# Mutating an antibody Fv against MJ1316

The target is UPF0248 protein MJ1316 from Methanocaldococcus jannaschii.

Target sequence: MGIFMLKEILNKIFWHPDYKREDFEVVILHRGAEENKKAISLDDVELKGNYLIYFDTYIPLHRILEIRNKKTGEILYKKK

Starting Fv, numbered sequentially along each chain: VH: QVQLVQSGAEVKKPGSSVKVSCKASGGTEVLRYLNWVRQAPGQGLEWMGGINLELNRANYAQKFQGRVTITADKSTSTAYMELSSLRSEDTAVYYCARMPAFYLDEDERRSVWGQGTTVTVSS VL: QSVLTQPPSASGTPGQRVTISCSGSSSLIRGNDINWYQQLPGTAPKLLIYDNNQRPSGVPDRFSGSKSGTSASLAISGLQSEDEADYYCAALDSSLKSYVFGGGIKLTVL

Here is the predicted structure of the unmutated complex.
């Protein structure tokens, strides 16, 4: 259920004409970063299947902790 | 068991090109991003570039921009590195490699190196 | 155009602890994960440390990694003769879409 809602939100950001990827970021679980979290602008990634692709890194969608609008501060998704 | 197997040694003249192949076996995940690293005799490791197979997008070290072309064929699980305008300084062992990304893979797939391909450029 | 700098050599005696350093810009070191490779003569590099301080399985716990500021370090405790090798730090610079190796450091075990 959570992954289905997450995919729907991501599909809107990536493909819906009213959304700009540069306005959004994801916070992901990342070992070695401060508090084991890393924020990545959605302008820096591609969505393919069940992954966000960031340079050489394939981030499984279940690693996403939050999706935020950088402009407004709105949290669109937060993992329980 | 994931393996990267490279094409054999090559002897080239200055000004020519070389194309080294790297075939993956034992799984397709190792080809998600493949790196090319070279090492001249007695010298250190030097990253040349790599390719993201899902995006079919290569990234190159600035030093090699314009001389190196990295491609891949997912249907054969094979990546290629072509270096043009060869000089004697390009004499090196060329490795293809899977190197760590920040997402945790299984340990045996986090770092996988080919056996290396010796390229000798002699005038 | 990222650069990682390592001293050219280091030495130690069996049983001692040695620390191998790697320096770079603050943005490179603080902003990216540091990996460490061991290379024995005539072989491909072997991953010792990934993501700054994580050990792959099969790597002894006497190898440890850390970083601070503009520097990363590989510590080898209980030095053994088979630890004589070249050691490379490496960083994945995601902002430049590139990877960089340090120049390598030759560790001699006396």
């Amino acid at each position: 259920m959570g992954i289905f809602m997450l995919k729907e939100i991501l599909n809107k950001i990536f493909w819906h004409p009213d959304y700009k990827r540069e306005d959004f970021e994801v916070v992901i679980l990342h070992r070695g970063a401060e508090e084991n979290k890393k924020a990545i602008s959605l302008d820096d990634v591609e969505l393919k299947g069940n992954y966000l692709i960031y340079f050489d890194t394939y981030i499984p969608l279940h690693r996403i902790l939050e999706i935020r609008n950088k402009k407004t501060g709105e949290i669109l998704y937060k993992k329980k | 068991q994931v393996q990267l197997v490279q094409s054999g040694a090559e002897v080239k003249k200055p000004g020519s090109s070389v194309k080294v192949s790297c075939k993956a076996s034992g799984g397709t995940e190792v080809l998600r991003y493949l790196n090319w690293v070279r090492q001249a005799p007695g010298q250190g490791l030097e990253w040349m570039g790599g390719i993201n197979l899902e995006l079919n997008r290569a990234n190159y070290a600035q030093k090699f921009q314009g001389r190196v072309t990295i491609t891949a064929d997912k249907s054969t699980s094979t990546a290629y590195m072509e270096l043009s305008s060869l000089r004697s300084e390009d004499t090196a062992v060329y490795y293809c490699a899977r190197m760590p990304a920040f997402y945790l893979d299984e340990d045996e797939r986090r770092s996988v190196w080919g056996q290396g391909t010796t390229v000798t450029v002699s005038s | 155009q990222s650069v990682l700098t390592q001293p050219p050599s280091a030495s130690g005696t069996p049983g001692q602890r040695v620390t191998i350093s790697c320096s770079g810009s603050s943005s490179l070191i603080r902003g990216n994960d540091i990996n460490w490779y061991q290379q024995l003569p005539g072989t491909a590099p072997k991953l010792l440390i990934y993501d700054n301080n994580q050990r792959p399985s099969g790597v002894p716990d006497r190898f440890s990694g850390s970083k601070s500021g503009t520097s990363a370090s590989l510590a080898i405790s209980g030095l053994q003769s088979e630890d004589e090798a070249d050691y490379y730090c490496a960083a994945l610079d995601s902002s430049l879409k590139s990877y960089v190796f340090g120049g390598g450091i030759k560790l001699t075990v006396l």

Every structure here is predicted, and every binding outcome is inferred from those models rather than measured.

## Step 1

What does VL S94D do in CDR-L3?

Prediction: It is expected to help and joins the parent sequence. Aspartate keeps serine's hydrogen bond and packing with target Y54 and adds a salt bridge to target K38. That charge pairing probably contributes, alongside a new bridge from VL D51 to target R31.

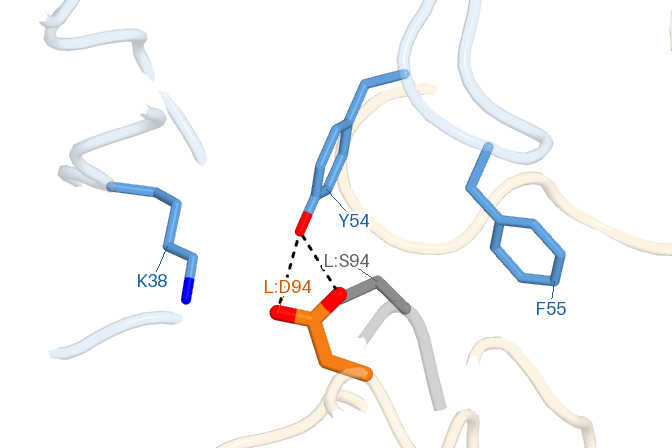
VL S94D near target K38, Y54 and F55, with the old side chain gray, the new one orange and target residues blue. Dashes in these pictures mark polar contacts in a single prediction; only those that persist from model to model count as bonds in the text.

## Step 2

How does VH N59Y/L104T/E106Q fare, spanning CDR-H2 and CDR-H3?

Prediction: Predicted affinity is about unchanged, so the parent stays. VH Y59 rests against target F55, as asparagine does. The CDR-H3 mutations give up packing with target I59 and R63 and a salt bridge to R63, which new bridges elsewhere may offset.

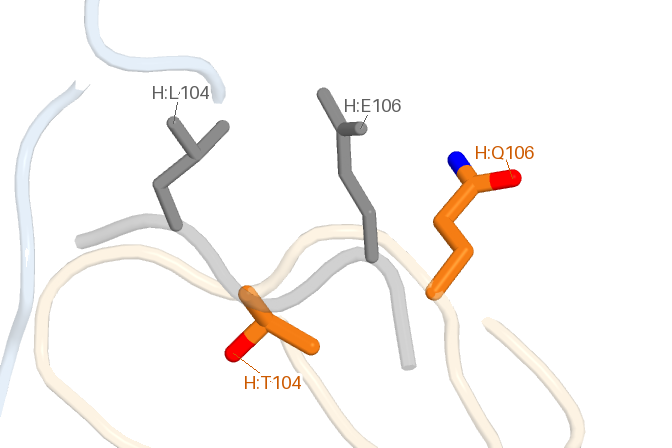
VH L104T/E106Q, with the old binder overlaid on the new pose.

## Step 3

What follows from VH N52H in CDR-H2?

Prediction: The mutant is a poorer predicted binder and is dropped. Asparagine hydrogen-bonds to target Y58 and the backbone of target F55, whereas histidine only packs against target I53, D56 and Y58. Its ring probably cannot reproduce the small amide's bonding geometry.

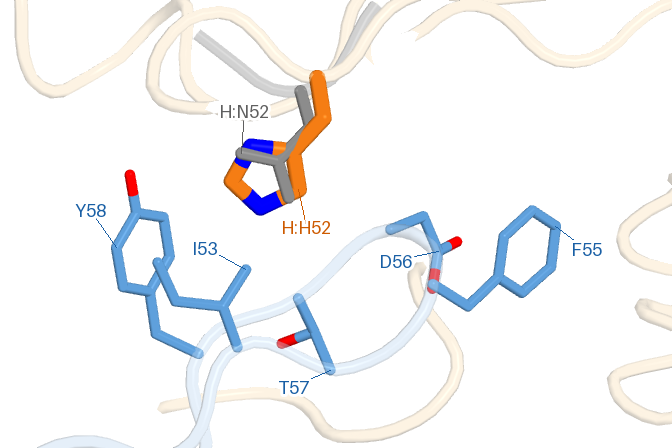
VH N52H near target I53, F55, D56 and Y58.

## Step 4

What happens with VH Y103V in CDR-H3 and VL K97R in CDR-L3?

Prediction: The pair is expected to hurt and is not kept. Tyrosine covers a patch formed by target I28, H30, K38, Y54 and T57, while the smaller valine only grazes H30. VL residue 97 leaves target Y54 and F55 for salt bridges with D43 and D44, and the Fv shifts.

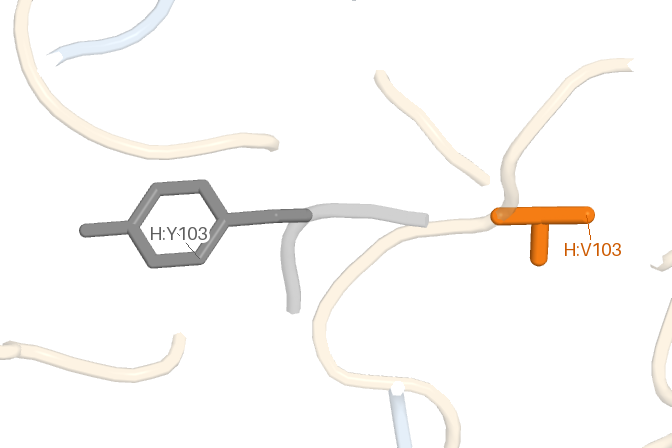
VH Y103V, with the old binder overlaid on the new pose.

## Step 5

What comes of VH L53W/L55Q in CDR-H2 with VL D94Q?

Prediction: Predicted affinity is far lower, and the parent stands. VH W53, like leucine, hardly reaches target Y58. VH Q55 hydrogen-bonds to target E46 but leaves K48, while neutral VL Q94 loses the bridge to target K38. The pose also moves, and no mutation can be blamed alone.

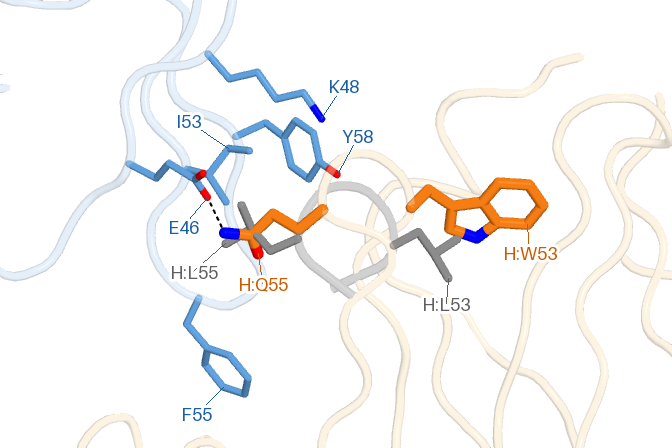
VH L53W/L55Q near target E46, K48, I53 and Y58.

## Step 6

How does VH Y103V/R110K affect CDR-H3?

Prediction: The predicted effect is probably negative, so neither mutation stays. Valine touches target T57 and I59, abandoning most of tyrosine's patch. VH K110 avoids arginine's like-charge approach to target R31, but that relief seems insufficient.

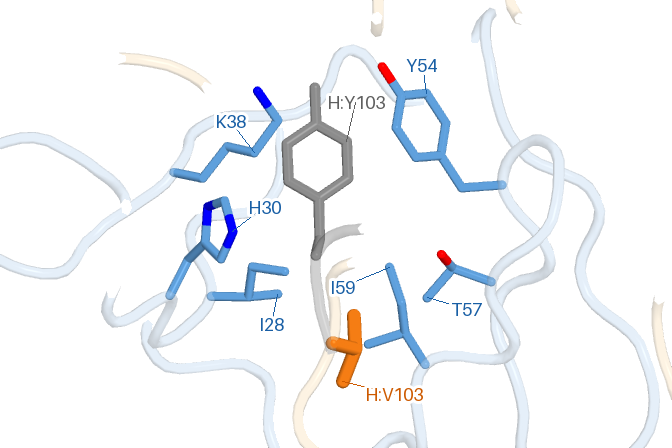
VH Y103V near target I28, H30, K38, Y54, T57 and I59.

## Step 7

What does VH N59F do in CDR-H2?

Prediction: It is predicted to diminish binding and is discarded. Both side chains lie against target F55, so that contact does not explain the result. Neighbors may be disturbed, since VH Y33 loses its packing with target F55, and VH A101 with target D56.

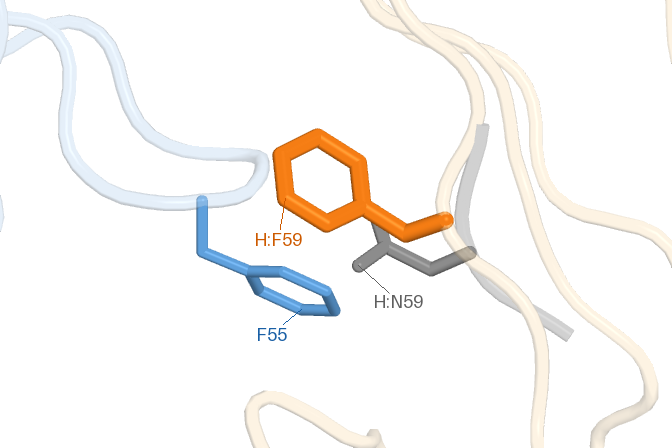
VH N59F beside target F55.

## Step 8

What about VH Y103V/L104I/D107E in CDR-H3?

Prediction: The predicted effect is roughly neutral, and the parent is retained. Valine contacts only target T57 and Y58, but VH I104 reaches target L29 and H30 while keeping R63, perhaps compensating. Neither acid at VH 107 engages the target steadily.

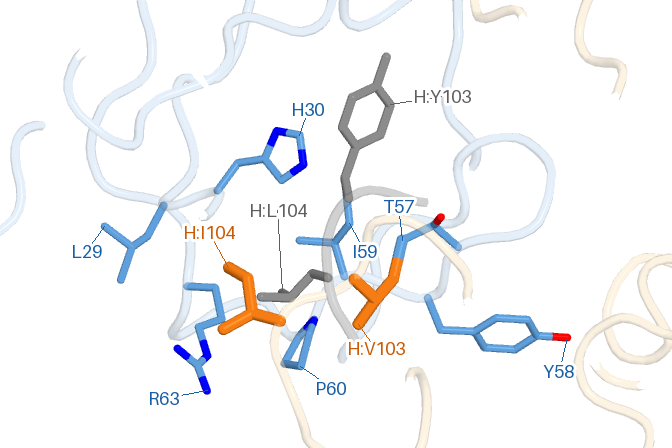
VH Y103V/L104I near target L29, H30, T57, Y58 and R63.

## Step 9

How do VH N52H/F102L and VL K97R act across CDR-H2, CDR-H3 and CDR-L3?

Prediction: They are expected to hurt greatly and are dropped. In the parent, these positions hydrogen-bond along target Y54 to Y58. The mutant cannot be placed reliably, so its contacts offer no explanation.

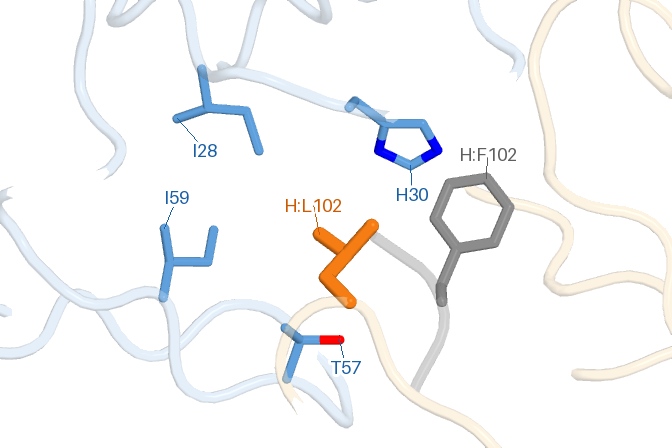
VH F102L near target I28, H30, T57 and I59, with the old binder overlaid on the new pose.

## Step 10

What results from VH F102L/Y103V/E106D in CDR-H3?

Prediction: Predicted binding is about the same, leaving the parent in place. VH L102 takes over the target patch vacated by VH Y103, suggesting that a hydrophobic neighbor can fill it. The shorter VH D106 loses the salt bridge to target R63.

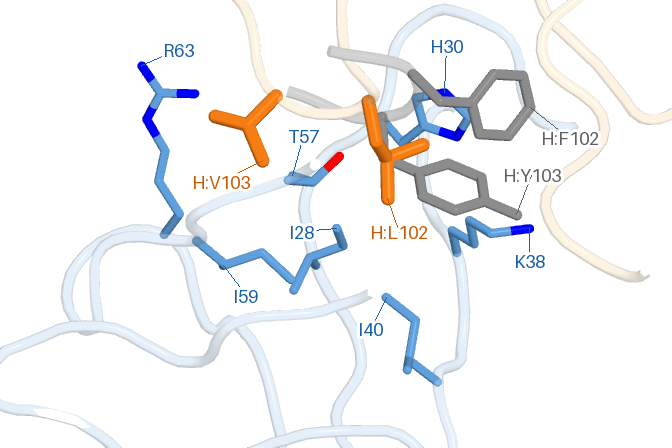
VH F102L/Y103V near target I28, H30, K38, T57 and I59.

## Step 11

What happens when VH N52I in CDR-H2 accompanies VL D94W/K97L in CDR-L3?

Prediction: This is a far poorer predicted binder and is set aside. Hydrophobic side chains replace polar ones that bond with target K38, Y54, F55 and Y58. Losing that chemistry is a plausible cause, but the modelled pose is too uncertain to confirm it.

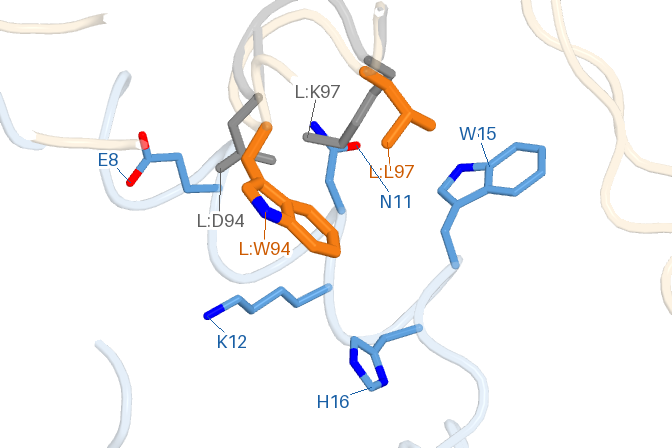
VL D94W/K97L near target E8, N11, K12, W15 and H16, with the old binder overlaid on the new pose.

## Step 12

How does VH L55Y in CDR-H2 fare with the framework mutation VL Y50R?

Prediction: Little change in binding is expected, and neither is adopted. VH Y55 keeps leucine's contact with target E46 but loses K48 and I53. VL R50 gives up a marginal touch on target R31. The Fv repositions, and new polar contacts with target D56 and K48 may balance the losses.

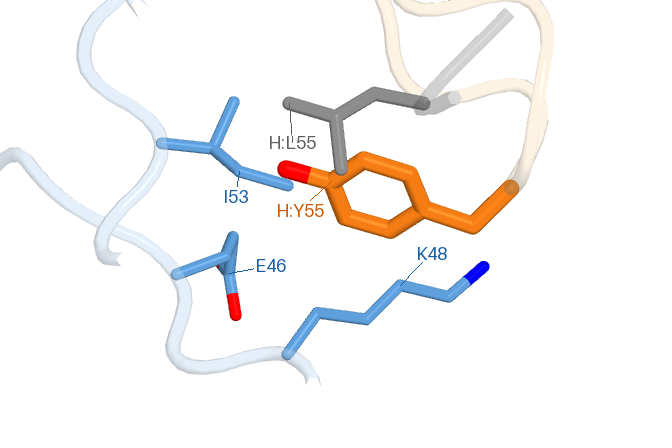
VH L55Y near target E46, K48 and I53.

## Step 13

What do VH L104I in CDR-H3 and VL D33G in CDR-L1 do?

Prediction: Predicted affinity is slightly higher, and both enter the parent sequence. Their own contacts do not explain why: isoleucine leaves target I59 and R63, and glycine loses a hydrogen bond to target H30. Removing the aspartate side chain may let neighbors settle, as VL N32 now bonds to target H30 and VL Q54 to target R31.

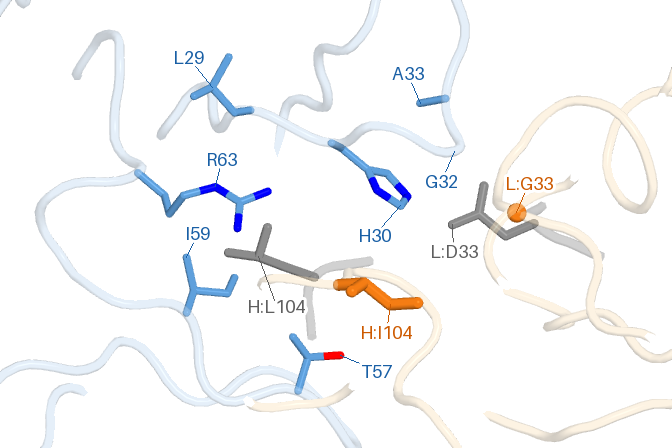
VH L104I and VL D33G near target H30, G32, I59 and R63.

## Step 14

What about VH F102L/I104T in CDR-H3 with VL Q54E in CDR-L2?

Prediction: The mutant is a comparable predicted binder and is not carried forward. VH L102 exchanges a backbone hydrogen bond to target H30 for one to D56 and packs against K38, Y54 and T57. VH 104 remains unengaged. VL E54 turns a hydrogen bond with target R31 into a salt bridge, with no evident net gain.

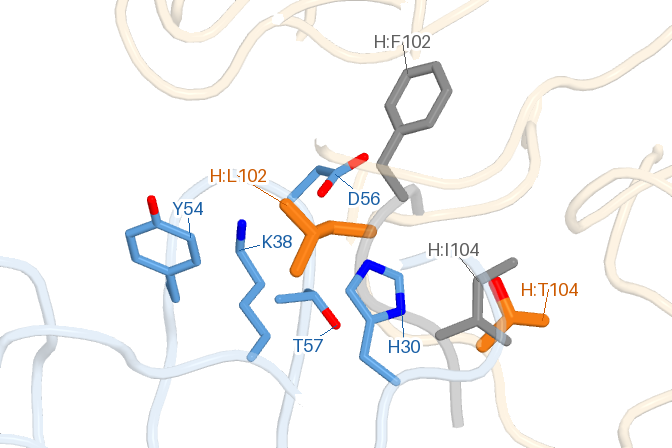
VH F102L/I104T near target H30, K38, Y54, D56 and T57.

## Step 15

What follows from VH L55V/N59I in CDR-H2 with VL G33H in CDR-L1?

Prediction: The predicted effect is strongly negative, so the parent stays. Valine loses leucine's packing with target E46 and I53, while isoleucine still meets target F55. Histidine gains contacts with target H30, R31 and G32. These apparently cannot offset the losses, which include hydrogen bonds from VH R32 to target Y51 and Y58.

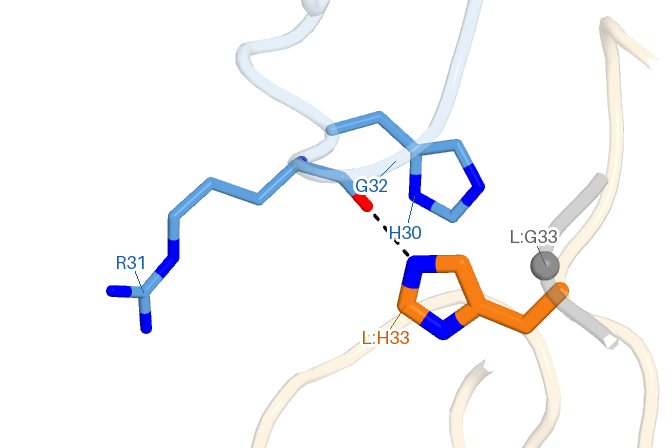
VL G33H near target H30, R31 and G32.

## Step 16

How do VH L55F/A101T and VL G31L act across CDR-H2, CDR-H3 and CDR-L1?

Prediction: They are predicted to boost binding and join the parent sequence. Phenylalanine spans target E46, K48 and I53, adding K48 to leucine's contacts. Threonine keeps alanine's contacts with target D56 and T57, and VL 31 stays peripheral. The broader ring may help, as may a new backbone hydrogen bond between VL R30 and target E34, but no mutation is isolated.

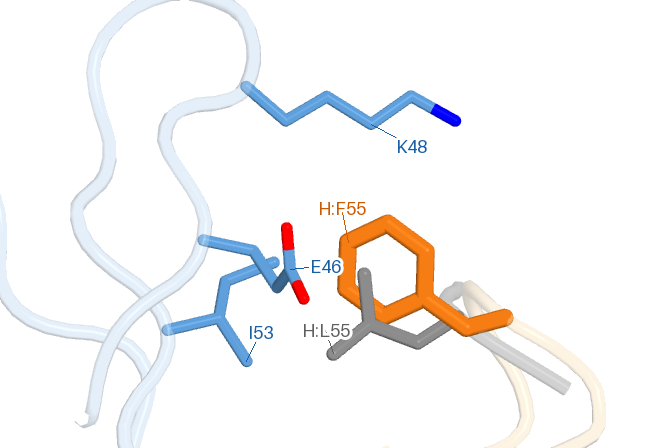
VH L55F near target E46, K48 and I53.

## Step 17

What does VH E54I do in CDR-H2?

Prediction: Predicted affinity is much lower, and glutamate is retained. It forms a salt bridge with target K48 and packs against Y58, whereas isoleucine only brushes them. Hydrogen bonds from VH R32 and N52 to target Y51 and Y58 also disappear, suggesting that the acid helps position this region.

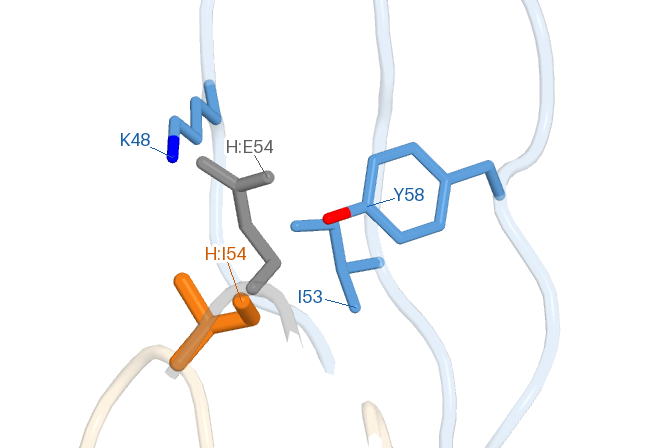
VH E54I near target K48, I53 and Y58.

## What does this target want from a binder?

The best design carries VH L55F/A101T/L104I and VL G31L/D33G/S94D. It is a far better predicted binder than the start, with an interface modelled at moderate confidence.

Final sequence: VH: QVQLVQSGAEVKKPGSSVKVSCKASGGTEVLRYLNWVRQAPGQGLEWMGGINLEFNRANYAQKFQGRVTITADKSTSTAYMELSSLRSEDTAVYYCARMPTFYIDEDERRSVWGQGTTVTVSS VL: QSVLTQPPSASGTPGQRVTISCSGSSSLIRLNGINWYQQLPGTAPKLLIYDNNQRPSGVPDRFSGSKSGTSASLAISGLQSEDEADYYCAALDDSLKSYVFGGGIKLTVL

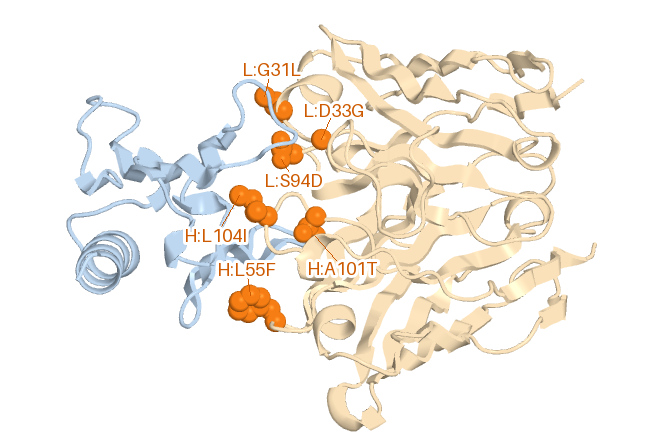
The final complex, with the target pale blue, the binder pale orange and side chains that differ from the start as orange spheres.

The predictions favor acids facing the target's lysines: VL D94 at target K38 and VH E54 at target K48. They also favor a small amide at VH 52 to hydrogen-bond with target Y58. Single mutations support each of these choices.

Evidence for packing comes from combined mutations and is less direct. It favors phenylalanine at VH 55 across target E46, K48 and I53, and a sizable hydrophobic residue at VH 102 or 103 over target I28, H30, Y54 and T57. VH F102 fills that role in the final design, while glycine at VL 33 accompanies hydrogen bonding from VL N32 to target H30.

The predictions disfavor removing either acid, placing histidine at VH 52 or phenylalanine at VH 59, and shrinking VH Y103 without a neighbor to compensate. Making VH 52, VL 94 and VL 97 hydrophobic together is also expected to hurt greatly.